The target was cytochrome c551 from Bacillales.

Target sequence: MKKKLLMIVLGTSLALTVGACGKKEESKPSSPGQEASADSSEKIFQKSCAGCHGNDLQGLSGPALQKVGGKYGKEDIEKIITKGRGAMPAGLIQGEDAKKVAEWLAEKK

Starting antibody Fv, numbered sequentially along each chain: VH: QVQLQQWGAGLLKPSETLSLTCAVYGGSLDGHRWSWIRQPPGKGLEWIGEISKNGITNYNPSLKSRVTMSVDTSKNQFSLKVSSVTAADTAVYFCARADIIRNALDVWGKGTTVTVSS VL: QSVLTQPPSASGTPGQRVSISCSGSSSNIGRNEVWWYQQLPGTAPKLLIFNNNKRPSGVPDRFSGSKSGTSASLAISGLRSEDEADYYCAAEDSTGLVVVFGTGTKVTVL

Predicted structure:
Amino acid sequence: MKKKLLMIVLGTSLALTVGACGKKEESKPSSPGQEASADSSEKIFQKSCAGCHGNDLQGLSGPALQKVGGKYGKEDIEKIITKGRGAMPAGLIQGEDAKKVAEWLAEKK
Amino acid sequence: QVQLQQWGAGLLKPSETLSLTCAVYGGSLDGHRWSWIRQPPGKGLEWIGEISKNGITNYNPSLKSRVTMSVDTSKNQFSLKVSSVTAADTAVYFCARADIIRNALDVWGKGTTVTVSS
Amino acid sequence: QSVLTQPPSASGTPGQRVSISCSGSSSNIGRNEVWWYQQLPGTAPKLLIFNNNKRPSGVPDRFSGSKSGTSASLAISGLRSEDEADYYCAAEDSTGLVVVFGTGTKVTVL
Repeated sequence: MKKKLLMIVLGTSLALTVGACGKKEESKPSSPGQEASADSSEKIFQKSCAGCHGNDLQGLSGPALQKVGGKYGKEDIEKIITKGRGAMPAGLIQGEDAKKVAEWLAEKK
Repeated sequence: QVQLQQWGAGLLKPSETLSLTCAVYGGSLDGHRWSWIRQPPGKGLEWIGEISKNGITNYNPSLKSRVTMSVDTSKNQFSLKVSSVTAADTAVYFCARADIIRNALDVWGKGTTVTVSS
Repeated sequence: QSVLTQPPSASGTPGQRVSISCSGSSSNIGRNEVWWYQQLPGTAPKLLIFNNNKRPSGVPDRFSGSKSGTSASLAISGLRSEDEADYYCAAEDSTGLVVVFGTGTKVTVL
């Protein structure tokens, strides 16, 4: 009786937690976070960040980033990306990709 | 443990410049923002502004024309200046650490009372 | 300048639950996380709640925070005499550059 309800609740909880905010649908792959992408900073942002922050940095479920470089330098932005903050998960991008996006965002003032 | 120690002149005349300094002990300026907050007698908290190790500042818009903050990385210190003070600037002034991961003011100085008299 | 509005006072007897509201707008609380600070008499403020509902180490679990829409709430369950203090909410404005404090609530333990 109670076990059947737990199975149904587990399924709905997964759907609710996805919220579209930068979370991967599947288990986090363990391997590719170290390898730098050939993509531009903007392309990496579109792939990994725009779902929550908007293609134009306007904010959606995550905050607007249009003036983020007016608050944080690139090293601080990289740290926030890699460590996560609040509802933003750690490690959505890493390594040189995180550095590229952080540098690009640091220009947004 | 990170500790903040603050000092500066506590008694000013109108039109003078308030100048306060905050020293950071037991920690680095890296990975944080460094803030000033004030509290007039019997009133609430007012955020004045913040500065990073690299000198990036953001000020309360209501004060920004009179506020200047600076950082001295060699001394592990940051400072506040408020120009053209009036009696309305009488307050306890606090320095604080804004941790960028918690995004919160998680370490506070003990406060410096500043009185502007005639 | 925009502010976050709190009731000026709240009171209760020991053991009661006290709630403090913090009213903002879509431009601050509606899109940003909420903090709460406790200021005991004659002392500097202390971080009580961050990220809407998280407690730092050392803050008792009788303190809880919540956020709904453009408002936030701090609840103190099992009120104690040492909880007599001023409480301030805070959030960033729509730019993310400016911190806005609430007007403050004095909690009195009767």

All structures and binding changes described here were computed predictions, not laboratory measurements.

The predicted affinity of the light-chain R31N+N32R design, set against the starting antibody, came out ahead. In CDR-L1, R31 had hydrogen-bonded to the backbone of target Q58, whereas N31 only grazed target P63. The new R32 brushed target P63 and A64, where N32 had reached only P63. Elsewhere, light-chain T95 settled against target K67 and light-chain L97 against target G70, while heavy-chain E50 lost its salt bridge to target K71. The benefit may therefore have come from closer CDR-L3 packing. This design became the template, the best so far and the base for further mutations.

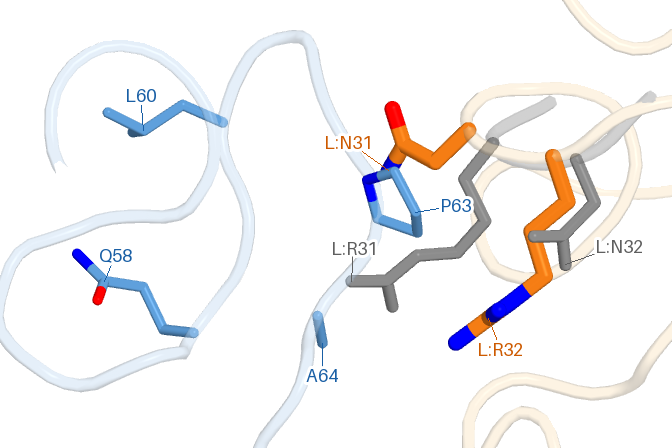
Light-chain R31N+N32R beside target Q58, L60, P63 and A64, with old side chains gray, new ones orange and target residues blue. Here and below, any dashes link polar atoms that lie close in one sampled model; only those that persist from model to model count as bonds in the text.

With heavy-chain G31D+K53H and light-chain S94I, the binder was predicted to grip the target far worse. In the template, heavy-chain G31 had lightly touched target D76 and K79, and the other two positions had no consistent partner. The mutant could not be placed reliably on the target, so contacts did not explain the drop.

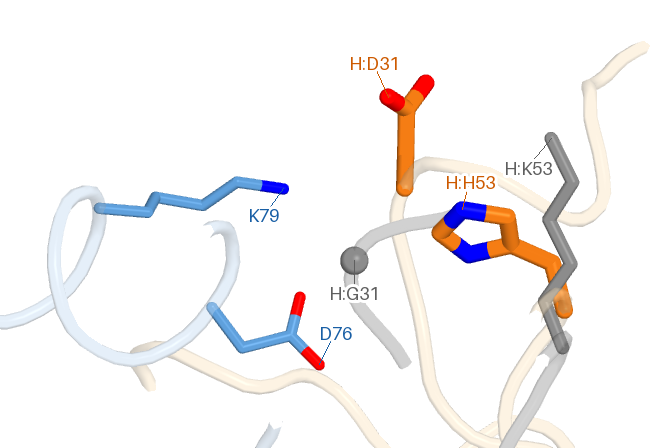
Heavy-chain G31D+K53H with target D76 and K79.

With the template as the baseline, light-chain T95V+L97F lowered predicted affinity. In CDR-L3, V95 gave up the threonine's packing against target K67, and F97 rested only on target K71, where leucine had spanned K67, G70 and K71. Hydrogen bonds from heavy-chain N58 to target G70 and from light-chain G96 to target K71 also disappeared, although the heavy-chain E50 salt bridge returned. The original pair probably fitted this stretch better than a valine and a rigid ring.

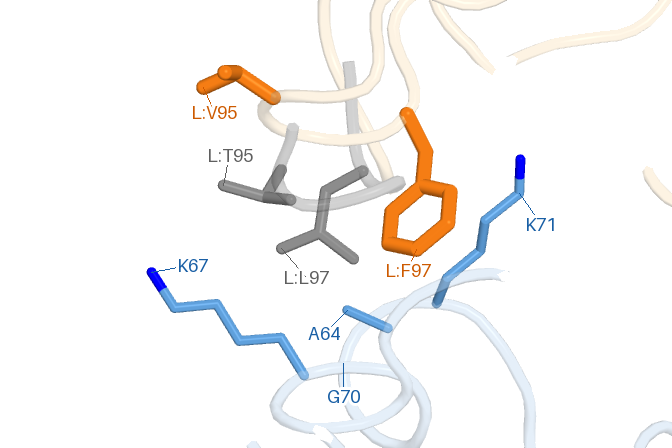
Light-chain T95V+L97F with target A64, K67, G70 and K71.

Heavy-chain N54H+T57A in CDR-H2, with light-chain L97Q in CDR-L3, weakened predicted binding. Heavy-chain position 54 stayed at the fringe of target E75, and position 57 lost a faint contact with target G70. Light-chain Q97 merely skimmed target K67, G70 and K71, and light-chain T95 came away from K67. A polar amide may be a poor substitute for leucine against the hydrocarbon stems of lysines. Again, recovering the heavy-chain E50 salt bridge was not enough.

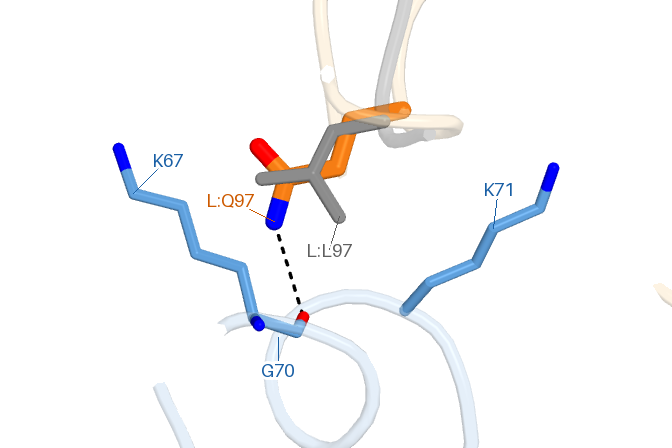
Light-chain L97Q with target K67, G70 and K71.

The modelled affinity of the design carrying heavy-chain R33Q and light-chain E92Y came out far behind the template's. Heavy-chain R33 had hydrogen-bonded to the backbone of target K71 and lain against K71 and Y72, while light-chain E92 had paired with that lysine's charge. No dependable complex emerged, plausibly because both mutations removed partners of target K71.

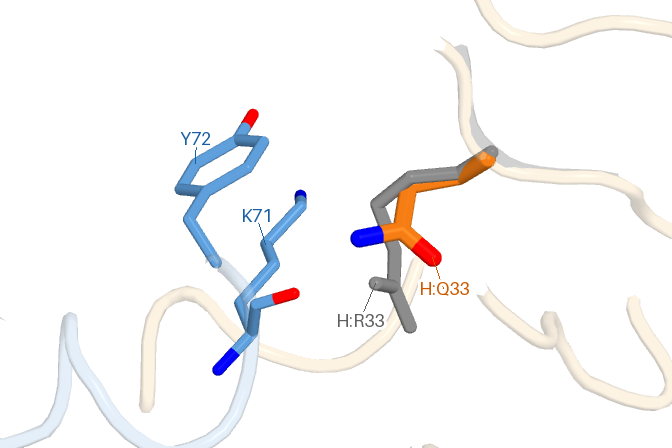
Heavy-chain R33Q, laid onto the template's pose, with target K71 and Y72.

With heavy-chain N54L and light-chain N31D+G96T, the binder was expected to hold the target far less well. Heavy-chain N54 and light-chain N31 had made only glancing contacts, with target E75 and P63 respectively, but the backbone of light-chain G96 had hydrogen-bonded to target K71. Glycine allows turns that branched threonine resists, which may have mattered, although the mutant's binding position was too uncertain to tell.

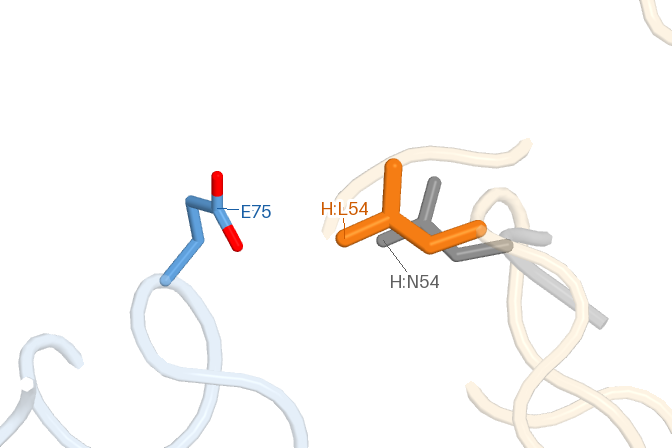
Heavy-chain N54L with target E75.

Relative to the template, heavy-chain G31D+W34F and light-chain S94I raised predicted affinity. In CDR-H1, D31 replaced glycine's marginal contact with packing and a salt bridge to target K79, despite lying near the negative target D76. Heavy-chain position 34 stayed out of contact, while light-chain I94 reached target A64, which serine had not. The heavy-chain E50 salt bridge returned and light-chain N31 closed onto target P63, although heavy-chain I100 lost contact with target I80 and heavy-chain R33 neared the like charge of target K71. The new charge pairing and packing probably outweighed those costs. Two of these mutations had fared badly alongside heavy-chain K53H, so context appeared to matter. This design became the template.

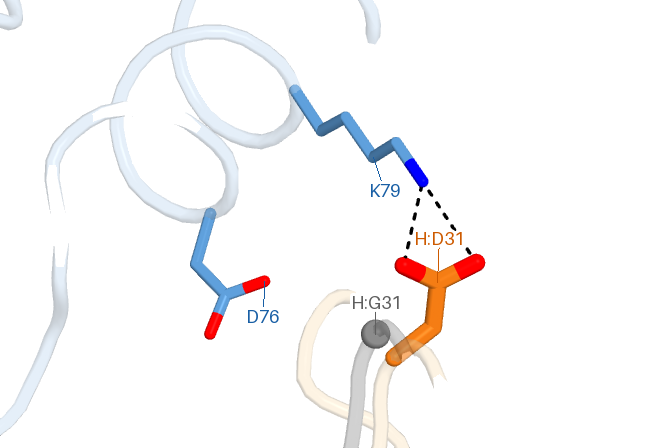
Heavy-chain G31D with target D76 and K79.

Heavy-chain R33W+I101K in CDR-H1 and CDR-H3, with light-chain N51F in CDR-L2, greatly weakened modelled binding. Heavy-chain R33 had held target K71 and Y72, heavy-chain I101 had nestled against target I80 and K83, and light-chain N51 had rested on target G86. The new arrangement was unresolved. Lysine may have been repelled by target K83, and either aromatic ring could have crowded the interface.

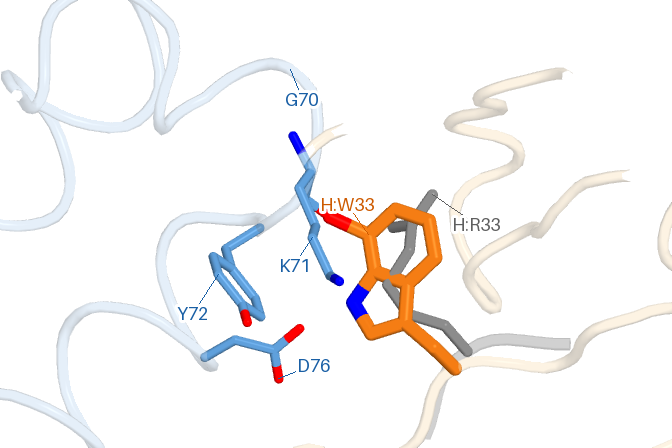
Heavy-chain R33W with target G70, K71, Y72 and D76.

For heavy-chain N103G with light-chain N31R+T95S, computed affinity fell far short of the template's. In that template, heavy-chain N103 hydrogen-bonded to target Y72 and leaned on target R85. Light-chain N31 by then hydrogen-bonded to the backbone of target G62 and A64, and light-chain T95 lay against target K67. The mutant had no trustworthy placement, but losing two well-positioned amides was a plausible cause.

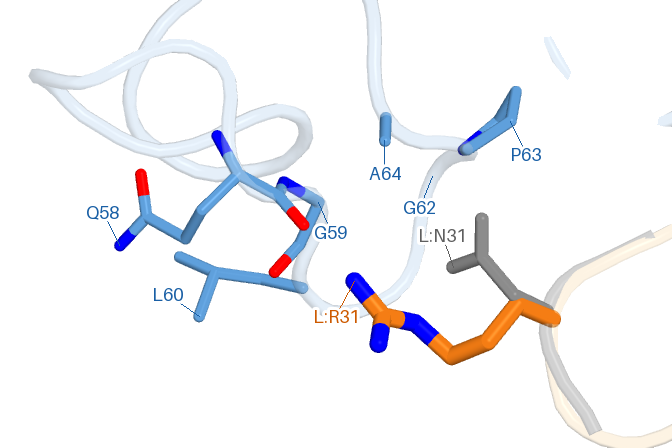
Light-chain N31R, laid onto the template's pose, with target Q58, G59, L60, G62, P63 and A64.

With light-chain N31F+R32N+E33P, the binder's predicted grip was worse. F31 lay against target G59 but lacked the amide that had bonded to the backbone of target G62 and A64. R32 had packed against target P63 and hydrogen-bonded to the A64 backbone, whereas N32 hardly reached P63. P33 dropped faint contacts with target G86 and A87, and light-chain I94 left target A64. The exposed backbone of this target loop seemed to favor hydrogen-bonding partners in CDR-L1.

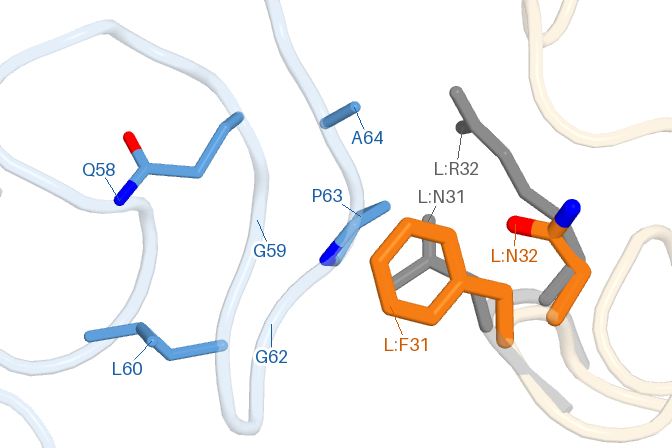
Light-chain N31F+R32N with target Q58, G59, L60, G62, P63 and A64.

Against the template baseline, heavy-chain R33D+I56R+I101L sharply lowered predicted affinity. R33 and I56 had both packed against target K71, and I101 against target I80 and K83. No reliable binding mode was found. Aspartate was perhaps too short to replace arginine despite its attractive charge, and R56 would have put positive charge beside a lysine. The subtler change to leucine could not be judged separately.

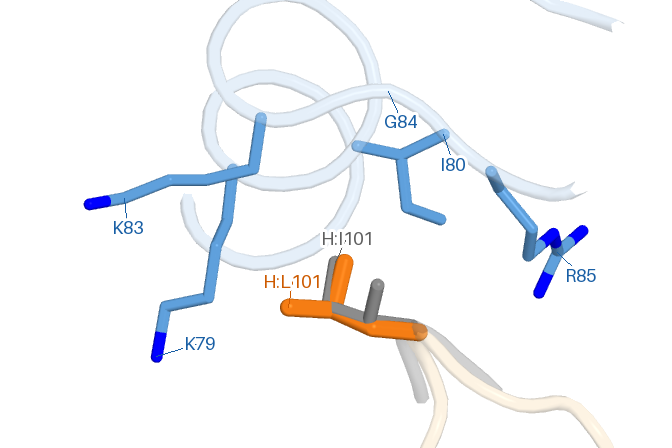
Heavy-chain I101L with target K79, I80, K83, G84 and R85.

Heavy-chain K53H in CDR-H2, with light-chain D93E+V98A in CDR-L3, strengthened predicted binding. Lysine had found no stable partner, but H53 hydrogen-bonded to target D76, and heavy-chain I56 gained packing against target Y72. Neither mutated light-chain position engaged the target before or after, and light-chain I94 lost its contact with target A64. The compact histidine was the likeliest contributor, though it was not tested alone. This design became the template. It contained every mutation of the poorly performing second design, a reversal the contacts did not explain.

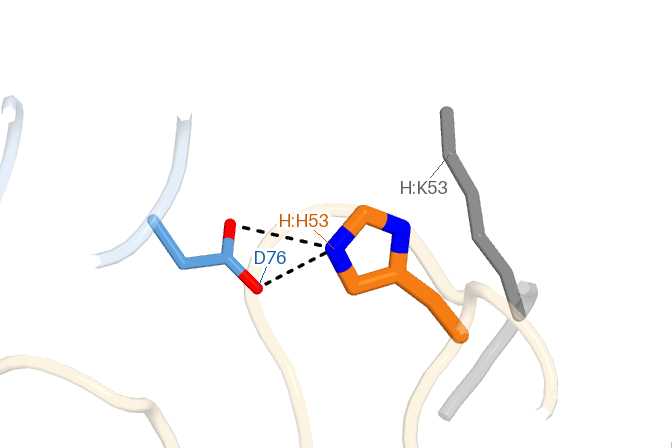
Heavy-chain K53H with target D76.

The expected affinity of the design with heavy-chain H53K and light-chain N31R came out behind the template's. Restoring lysine removed the hydrogen bond to target D76, and heavy-chain I56 slipped off target Y72. Light-chain R31 bonded to the backbone of target Q58 and G59 instead of G62 and A64, and no longer packed against P63. Either change could have been responsible.

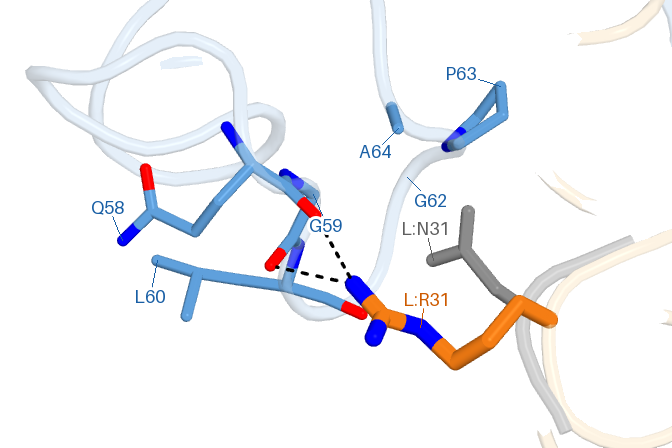
Light-chain N31R with target Q58, G59, L60, G62, P63 and A64.

With heavy-chain H53K and light-chain R32N+N51D, the binder was modelled to grip less well. The same heavy-chain contacts with target D76 and Y72 vanished. Light-chain N32 lacked arginine's bond to the backbone of target A64, and both it and light-chain N31 loosened from target P63. Light-chain position 51 remained just within reach of target G86. These recurring losses suggested that heavy-chain H53 and light-chain R32 were useful, without isolating either.

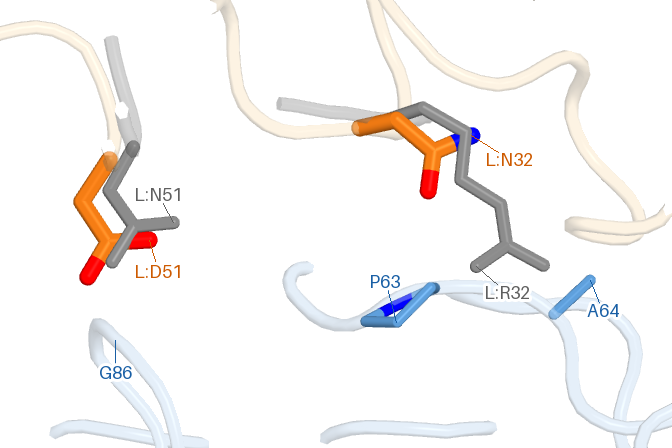
Light-chain R32N+N51D with target P63, A64 and G86.

Compared with the template, heavy-chain I56R+I100R lowered computed affinity by a wide margin. I56 had covered target K71 and Y72, while I100 had packed against target Y72 and D76 and made a backbone hydrogen bond to target R85. The mutant's orientation was uncertain. Arginines probably suited neither the snug packing nor the nearby positive charges.

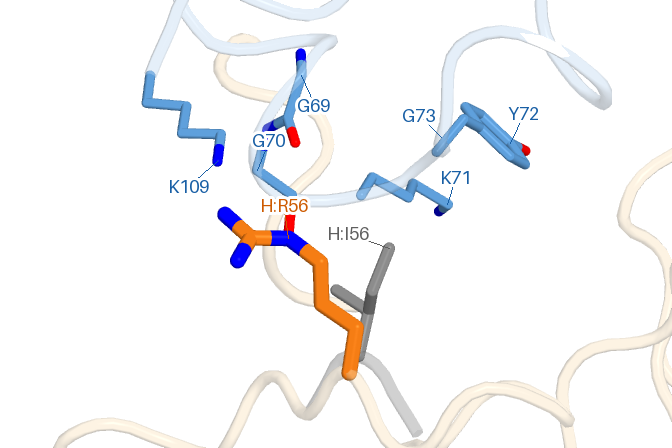
Heavy-chain I56R, laid onto the template's pose, with target G69, G70, K71, Y72, G73 and K109.

Heavy-chain I100F in CDR-H3, with light-chain N51R+G96D in CDR-L2 and CDR-L3, severely weakened predicted binding. No convincing complex was available to explain why. Phenylalanine may have been too bulky for isoleucine's place against target Y72 and D76, and replacing light-chain G96 may have disturbed its backbone bond to target K71. Light-chain N51 had only brushed target G86.

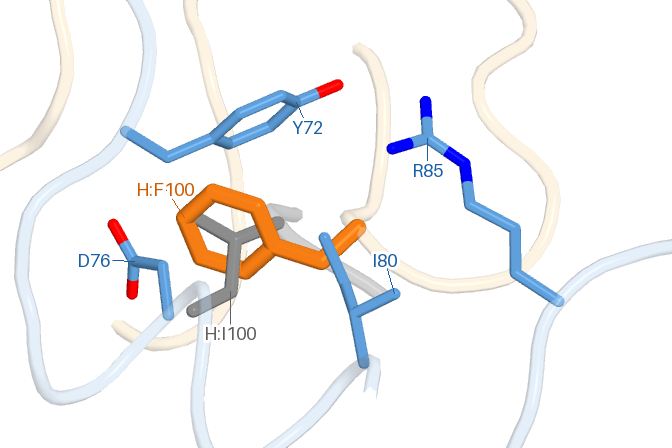
Heavy-chain I100F with target Y72, D76, I80 and R85.

The best design overall was the twelfth, carrying heavy-chain G31D+W34F+K53H and light-chain R31N+N32R+D93E+S94I+V98A. It was predicted to bind far better than the starting antibody, with a confidently modelled interface.

Final sequence: VH: QVQLQQWGAGLLKPSETLSLTCAVYGGSLDDHRFSWIRQPPGKGLEWIGEISHNGITNYNPSLKSRVTMSVDTSKNQFSLKVSSVTAADTAVYFCARADIIRNALDVWGKGTTVTVSS VL: QSVLTQPPSASGTPGQRVSISCSGSSSNIGNREVWWYQQLPGTAPKLLIFNNNKRPSGVPDRFSGSKSGTSASLAISGLRSEDEADYYCAAEEITGLAVVFGTGTKVTVL

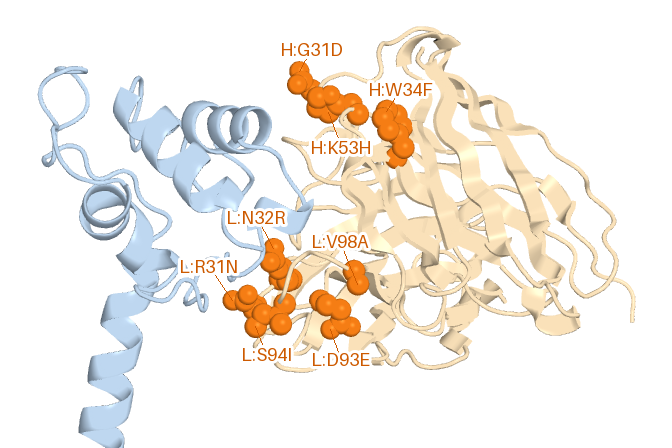
The whole final complex, with the target pale blue, the binder pale orange and side chains that differ from the start as orange spheres.

Taken together, the predictions favored a binder that surrounded target K71 and its neighbors. That meant acids at heavy-chain E50 and light-chain E92, backbone-binding side chains at heavy-chain R33 and N58, aliphatic packing from heavy-chain I56 and light-chain L97, and threonine and glycine at light-chain 95 and 96. From target Y72 to R85, they favored hydrophobic heavy-chain I100 and I101, an amide at heavy-chain 103, an acid at heavy-chain 31 facing target K79, and histidine at heavy-chain 53 facing target D76. The target's G62 to A64 loop was best served by hydrogen bonds from light-chain N31 and R32. The predictions disfavored positive charge in place of the heavy-chain interface isoleucines, aromatic or polar replacements for light-chain L97, and the loss of heavy-chain R33 or light-chain G96. Because every design combined mutations, each of these preferences remained an inference.